Substitutions at a beta-strand and loop interface on a putative nickel-responsive regulator

The target was a putative nickel-responsive regulator from Bacteria, and the site on it posed a mixed chemical problem. Much of the surface was beta strand, which offers backbone groups for hydrogen bonding between greasy side chains. Beside it lay polar and charged residues, including histidines and an arginine, and a loop containing an acidic residue. A binder therefore had to pair with the strand, cover the hydrophobic patches and satisfy the polar groups at the rim. All structures and binding effects described here were computed, and none was measured in the laboratory.

The target sequence was: MSNLERFTISMDRRLLAQFDQLNAKAGYANRSEAIRDLIRDRLVSEKWRAPSKTAHAAATVTIVYDPHTGDLAERLNHLQHHHGDVVVSTLHVHLRDHSCLETIVLRGAANKVKNLADQLIAVKGVKHGKAVLTVEGEDLP

The starting minibinder, of 66 residues, was: RRYIDLVVNQSKDEPDLRMALEVLKPFLRIFGGDDPEDADRRVESVLRAILESRGPGFSRIRIPLS

In silico complex, binder last:
């Protein structure tokens, strides 16, 4: 109680209504409780990442997006070219007119791989994003 | 209609390219055809084509779907 801080969020009405419905179904008493758990989940996820500057890593990043949304495809392409030192290959699956699935294979320094994976998932407009990371250790030939 | 584009960073060496194609193989099986062993042949064919046509930068290979 003594360490609480209050803040305000602006949010789309329809998105908020959907959030409230999910929270009620999940048994949350209020938004603050649900948001607190989301924040805790995010912090736990970051704590379990253990990037090492000397380790090499590989990752797959799978994202789903609408290729007709503004300049989203250009932003995703630019990000990958800017970080070309870790991008090995990308598979583009044209699912429907407004849906592209993209799987991006990354390899390189663990901190660089993690950084690009996080940036790709965080691009506004990416509907579904997941990364699977593995650390290859330090067995260089 | 439905298609797969494979984008490859041709500046990467063969081990990196081979690793990436092995990682992408399950997606080629799921989206590219009915026969799992066709994905294996497709991966080797794509890798051979990339290595024979090496140039700078990123190349794009379209894989048609049935």
């Amino acid at each position: 109680m003594s360490n609480l801080e209050r803040f305000t969020i602006s949010m789309d009405r329809r998105l908020l209504a959907q959030f409230d419905q999910l929270n009620a179904k999940a048994g949350y008493a209020n938004r603050s409780e649900a948001i607190r758990d989301l924040i805790r989940d995010r912090l736990v996820s970051e704590k379990w990442r253990a990037p090492s500057k000397t380790a090499h890593a590989a990752a797959t990043v799978t994202i789903v997006y609408d290729p007709h949304t503004g300049d989203l495809a250009e932003r995703l392409n630019h990000l990958q070219h800017h970080h070309g030192d870790v991008v090995v290959s990308t598979l583009h699956v044209h699912l429907r007119d407004h849906s592209c699935l993209e799987t991006i294979v990354l390899r390189g320094a663990a901190n660089k791989v993690k950084n690009l994976a996080d940036q790709l998932i965080a691009v506004k407009g990416v509907k579904h994003g997941k990364a699977v990371l593995t650390v290859e250790g330090e067995d260089l030939p | 209609r439905r298609y797969i584009d494979l984008v490859v960073n041709q500046s990467k060496d063969e081990p990196d390219l081979r690793m990436a194609l092995e990682v992408l193989k399950p997606f080629l099986r799921i989206f590219g055809g009915d026969d799992p062993e066709d994905a294996d042949r497709r991966v080797e064919s794509v890798l051979r084509a990339i290595l024979e046509s090496r140039g700078p930068g990123f190349s794009r290979i379209r894989i048609p779907l049935s």

In the starting model, binder strand 1 (Tyr3 to Asn9) ran along target residues Val88 to His94, with backbone hydrogen bonds between them. Binder helix 1 laid Met19, Ala20, Val23, Leu24, Phe27, Leu28 and Phe31 over the target's hydrophobic side chains, among them Leu91, Val93, Leu101 and Val105. Lys12 and Asn9 reached the target loop at Gly84 to Val87, Asp16 formed a salt bridge with target Arg107, and Phe58, on binder strand 2, covered His81 and Val87. Each variant below was built on the reference, meaning the best-ranked design up to that point.

The first variant combined D5H and N9L, both on binder strand 1. It was a far poorer predicted binder than the reference, which was kept. In the reference, Asp5 paired with target His92 through the backbone, while the Asn9 side chain hydrogen-bonded to the backbone of target Gly84 and Val87. The variant gave no reliable model of the bound state, so its new contacts cannot be described. Leucine cannot form the hydrogen bonds that Asn9 made, which may have contributed, but the pair does not separate the two effects.

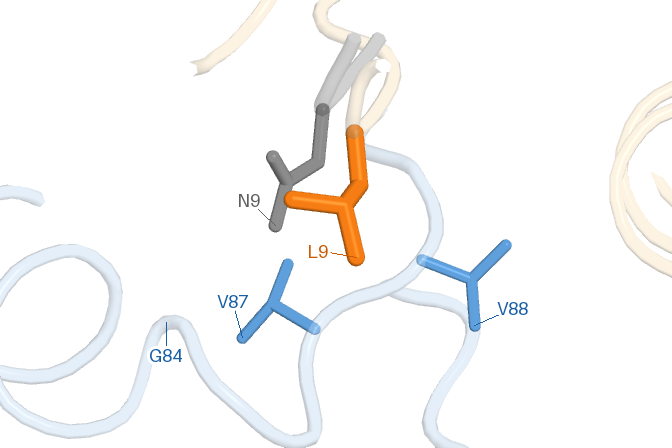
Close-up of N9L, with the old side chain in gray, the new one in orange and target residues Gly84, Val87 and Val88 in blue. Dashes in these pictures mark polar contacts in a single prediction; the text counts only contacts that most of the models share.

The next variant carried A20L and L24Q, both on helix 1. Its predicted effect was negative, and the reference stayed in place. Leu20 kept the contacts of Ala20 with target Val88 and Val105 and added Arg107. Gln24 gave up the contact of Leu24 with target Leu91, though it gained hydrogen bonds to Ser89 and to the backbone of Thr103. Placing a polar amide in a largely hydrophobic patch was probably unfavorable, but the larger residue at position 20 may also have played a part.

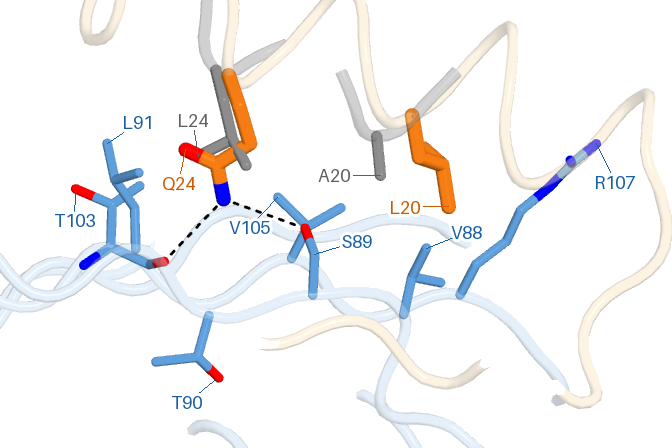
Close-up of A20L and L24Q, with target residues Val88, Ser89, Thr90, Leu91, Thr103, Val105 and Arg107.

M19F, a single substitution on helix 1, followed. This variant ranked higher than the starting design and became the new reference. Met19 had lain against target Val105 and Arg107; Phe19 kept both and also reached Ala58. The larger aromatic ring probably covered more of this patch, which would be consistent with the predicted gain.

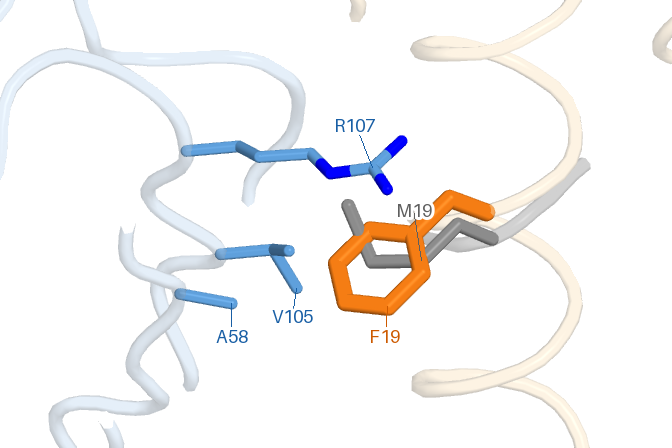
Close-up of M19F, with target residues Ala58, Val105 and Arg107.

D5L and F19L were then introduced together. The variant was expected to be a much weaker binder, and Phe19 was retained in the reference. Leu5 preserved the backbone pairing with target His92 and added side-chain contact with it. Leu19, by contrast, had only marginal contact with target Ala58 and Arg107 and none with Val105. Binder Tyr3 also lost its backbone hydrogen bond to target His94. The smaller side chain at position 19 may explain part of the predicted loss, but the effect of D5L could not be separated from it.

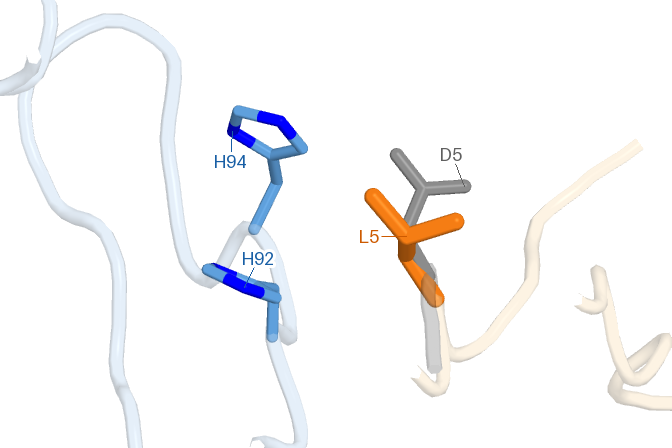
Close-up of D5L, with target residues His92 and His94.

The following variant paired Y3S, on strand 1, with F27N, on helix 1. Predicted binding was improved, and both substitutions were carried forward. Tyr3 had contacted target His94 through its side chain as well as its backbone; Ser3 kept only the backbone hydrogen bond. Phe27 had covered target Leu91 and Thr103, whereas Asn27 formed a hydrogen bond to Thr103. A polar partner for the threonine hydroxyl is a plausible benefit, but the gain belongs to the pair and cannot be assigned to either member.

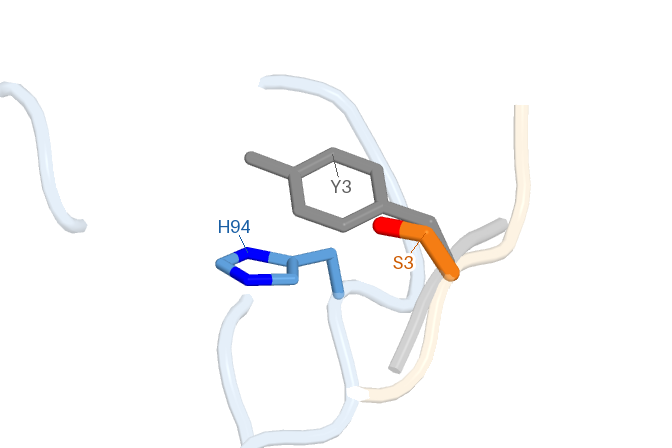
Close-up of Y3S, with target residue His94.

K12Q altered the loop that follows strand 1. The variant ranked far lower, and the reference kept Lys12. The lysine side chain had hydrogen-bonded to the backbone of target Asp85 and lain against Val88. Gln12 still touched Val88, but its hydrogen bond went to the backbone of Val87 instead. Glutamine carries no charge, so the loss of a positive group near the acidic Asp85 may account for the predicted penalty.

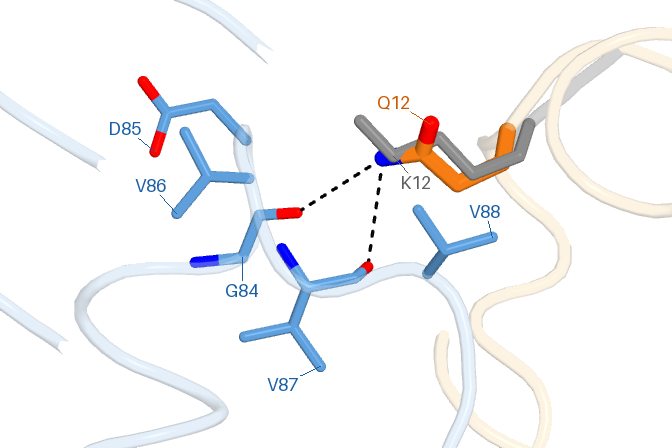
Close-up of K12Q, with target residues Gly84, Asp85, Val86, Val87 and Val88.

I4L and L24I exchanged two hydrophobic residues for their isomers, one on strand 1 and one on helix 1. Together they made a poorer predicted binder, and the reference was unchanged. Leu4 kept the contact of Ile4 with target Val93 but lost Leu91. Ile24 kept Leu91 but lost Thr103 and Val105. Since the hydrophobic character was nearly the same, side-chain shape probably mattered here, although the share of each position is unknown.

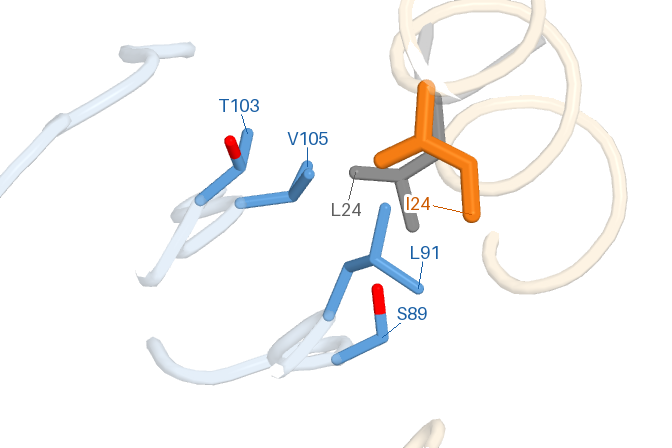
Close-up of L24I, with target residues Ser89, Leu91, Thr103 and Val105.

V7I and N9D were tried together on strand 1. The predicted effect was strongly negative, and neither was adopted. Ile7 kept the backbone hydrogen bonds of Val7 to target Ser89 and Thr90, while its side chain touched Thr90 rather than His92. Asp9 retained the backbone pairing with Val88 but lost the side-chain hydrogen bonds to the backbone of Gly84 and Val87. The amide of Asn9 was perhaps better suited to this loop than a carboxylate, though the two substitutions were not tested apart here.

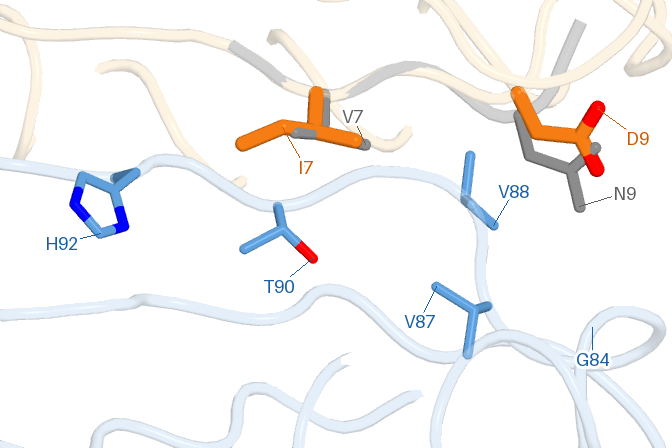
Close-up of V7I and N9D, with target residues Gly84, Val87, Val88, Thr90 and His92.

P15S changed a residue at the start of helix 1. Predicted binding was essentially unchanged, and the reference kept Pro15. Both proline and serine only grazed target Arg107, while Lys12 gained a hydrogen bond to the backbone of Gly84. With so little contact at position 15, there was probably little to gain or lose.

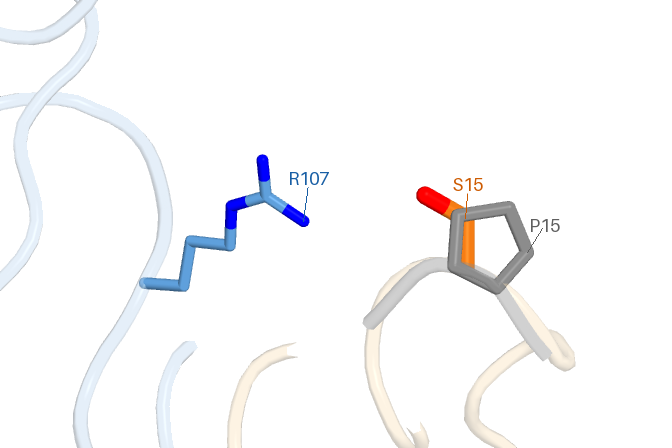
Close-up of P15S, with target residue Arg107.

F31V shortened a side chain on helix 1. The variant was expected to be a much weaker binder, and Phe31 was kept. The phenylalanine had covered target Val93 and Leu95, but Val31 made no lasting contact with the target. Nearby, Asn27 lost its hydrogen bond to Thr103 and Leu28 lost its contact with Leu91. Valine was probably too small to fill the space left by the aromatic ring.

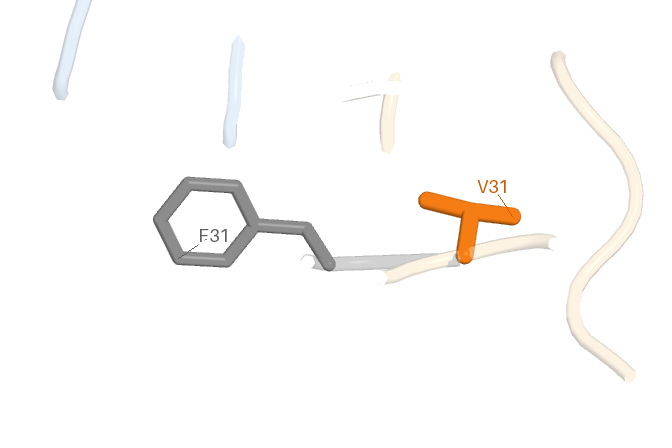
Close-up of F31V, with the old binder laid onto the new pose.

D5S replaced the acidic residue in the middle of strand 1. It ranked about level with the reference, which was not changed. Ser5 kept the backbone pairing with target His92 but lost the hydrogen bond between the Asp5 side chain and His94. Lys12 again gained a hydrogen bond to the backbone of Gly84. The side chain at position 5 therefore seems to have contributed little to the prediction.

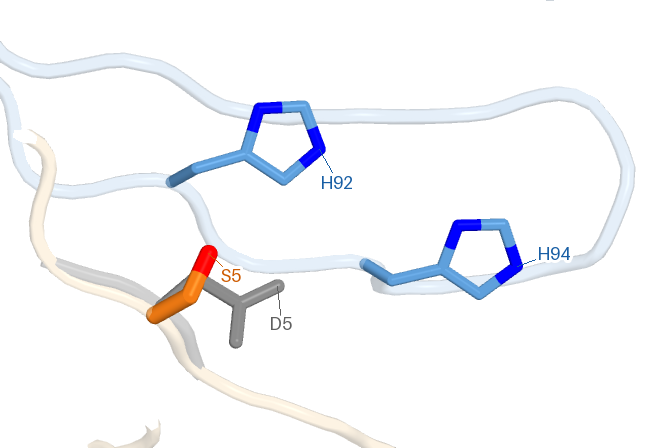
Close-up of D5S, with target residues His92 and His94.

A20Y placed a large aromatic residue on helix 1. Predicted binding was greatly reduced, and Ala20 remained. The alanine had fitted against target Val88 and Val105. No dependable bound model was obtained for the tyrosine variant, so its contacts are unknown. The bulk of tyrosine was probably too great for a position that had held such a small residue.

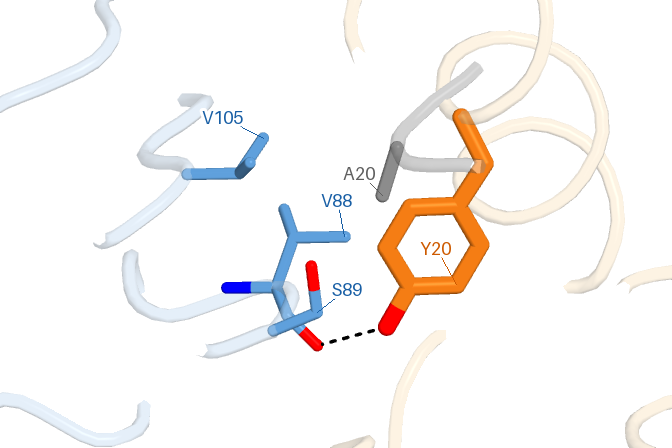
Close-up of A20Y, with target residues Val88, Ser89 and Val105.

L24H and F58T affected helix 1 and strand 2 at once. This was a far poorer predicted binder, and the reference was retained. Leu24 had covered target Leu91, Thr103 and Val105, and Phe58 had covered His81 and Val87. The bound pose of the variant could not be trusted, so neither new contact can be described. Both substitutions replaced a hydrophobic side chain with a more polar one, which may have weakened the predicted interface, but their effects remain combined.

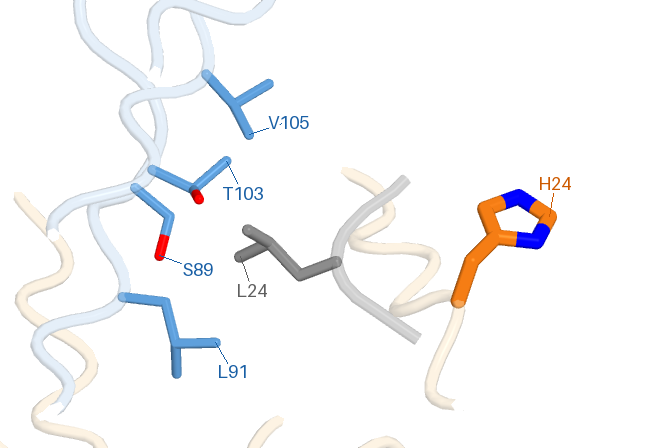
Close-up of L24H, with the variant laid onto the earlier design's pose and target residues Ser89, Leu91, Thr103 and Val105.

F58V tested position 58 by itself. The variant ranked far lower, and Phe58 stayed in the reference. The contacts of the phenylalanine with target His81 and Val87 disappeared, and Val58 made no stable ones in their place. The smaller, non-aromatic side chain probably could not span the gap to this part of the target.

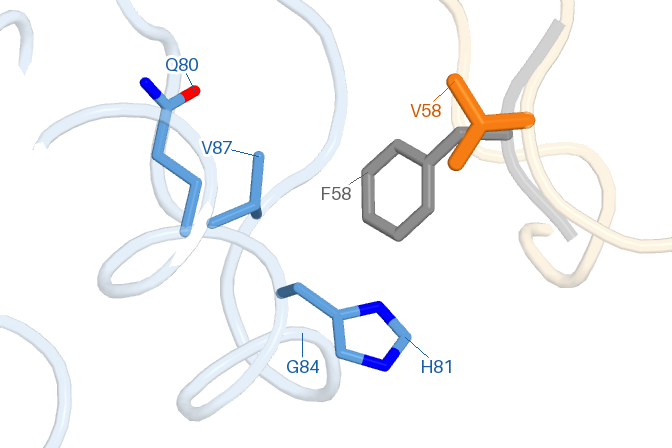
Close-up of F58V, with target residues Gln80, His81, Gly84 and Val87.

N9L was next examined without a second substitution. Predicted binding fell sharply, and Asn9 was kept. Its side chain had hydrogen-bonded to the backbone of target Gly84 and Val87 and lain against Val88; for Leu9 the model was again too uncertain to show what replaced these contacts. Because leucine cannot hydrogen-bond through its side chain, the loss of those polar contacts is a likely cause.

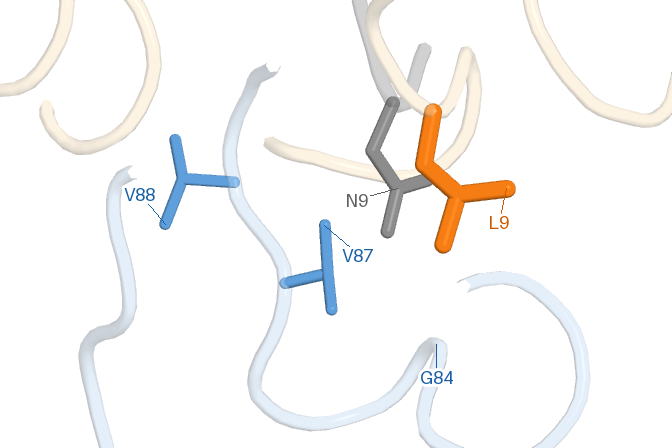
Close-up of N9L, with target residues Gly84, Val87 and Val88.

F19L was likewise made alone. It was predicted to bind far more weakly, and the reference kept Phe19. Leu19 still touched target Arg107 but lost Ala58 and Val105. On strand 1, Ser3 lost its backbone hydrogen bond to His94 and Val7 lost its own to Ser89. Leucine is smaller than phenylalanine and has no aromatic ring, so it probably covered this patch less well.

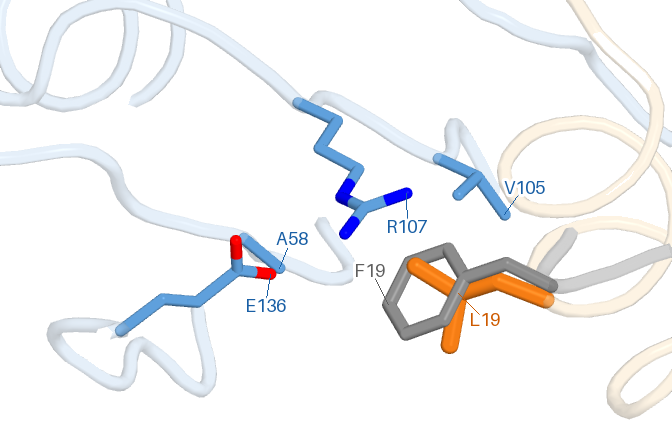
Close-up of F19L, with target residues Ala58, Val105, Arg107 and Glu136.

V7I and F58W were combined, on strands 1 and 2. The variant was a better predicted binder and replaced the reference. Ile7 kept the backbone hydrogen bonds to target Ser89 and Thr90 and moved its side-chain contact from His92 to Thr90. Trp58 kept His81 and Val87 and added Gln80 and Gly84. The larger aromatic surface of tryptophan is a plausible source of the gain, but V7I was not tested alone, so its share is uncertain.

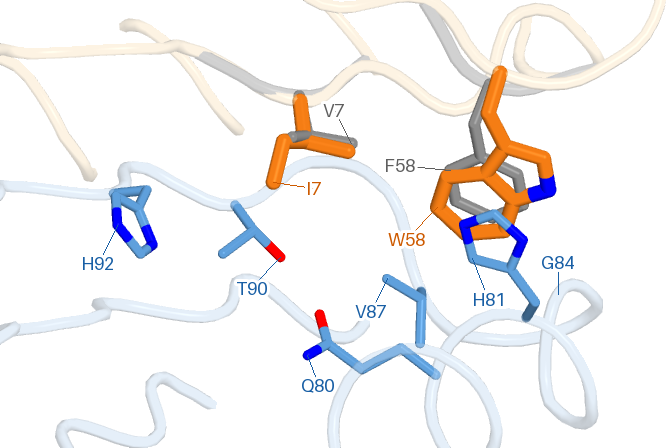
Close-up of V7I and F58W, with target residues Gln80, His81, Gly84, Val87, Thr90 and His92.

This last variant was the best design overall. It carried Y3S, V7I, M19F, F27N and F58W, and it ranked far above the starting design in predicted binding.

The final sequence was: RRSIDLIVNQSKDEPDLRFALEVLKPNLRIFGGDDPEDADRRVESVLRAILESRGPGWSRIRIPLS

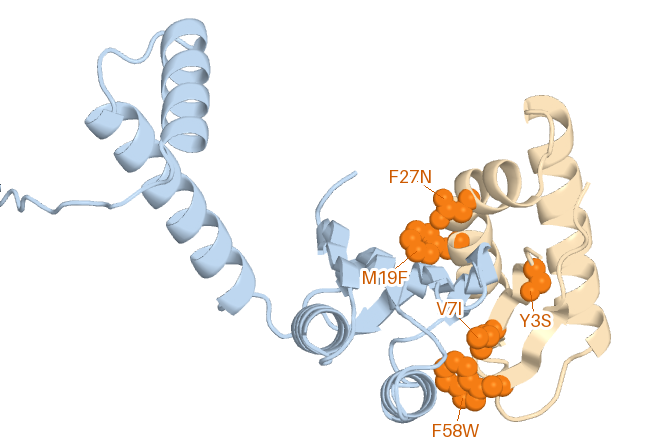
The whole final complex, with the target in pale blue, the binder in pale orange and the side chains that differ from the start as orange spheres.

Taken together, the predictions favor a binder that pairs its first strand with target residues Val88 to His94 and presses a largely hydrophobic helix against the neighboring surface. Position 19 favored phenylalanine over both methionine and leucine, opposite target Ala58, Val105 and Arg107. Position 31 also needed a large aromatic residue, since valine lost the contact with Val93 and Leu95. At position 58, phenylalanine was far better than valine, and tryptophan appeared in an improved pair. Position 24 is best left as leucine: glutamine, isoleucine and histidine all occurred in poorer variants, though never alone. Position 20 should stay small, as tyrosine was strongly disfavored and leucine formed part of a poorer pair.

Around the target loop, the predictions favor polar side chains of a specific kind. Asn9 should be kept, because leucine alone was strongly unfavorable and aspartate appeared in a much poorer pair. Lys12 should keep its positive charge near Asp85. Positions 5 and 15 tolerated serine, so they offer freedom to adjust other properties. Serine at position 3, asparagine at 27 and isoleucine at 7 were all compatible with improved designs, but their separate contributions remain unresolved. The changes to avoid are those that shrink the aromatic contacts, crowd position 20 or remove the polar groups facing the loop.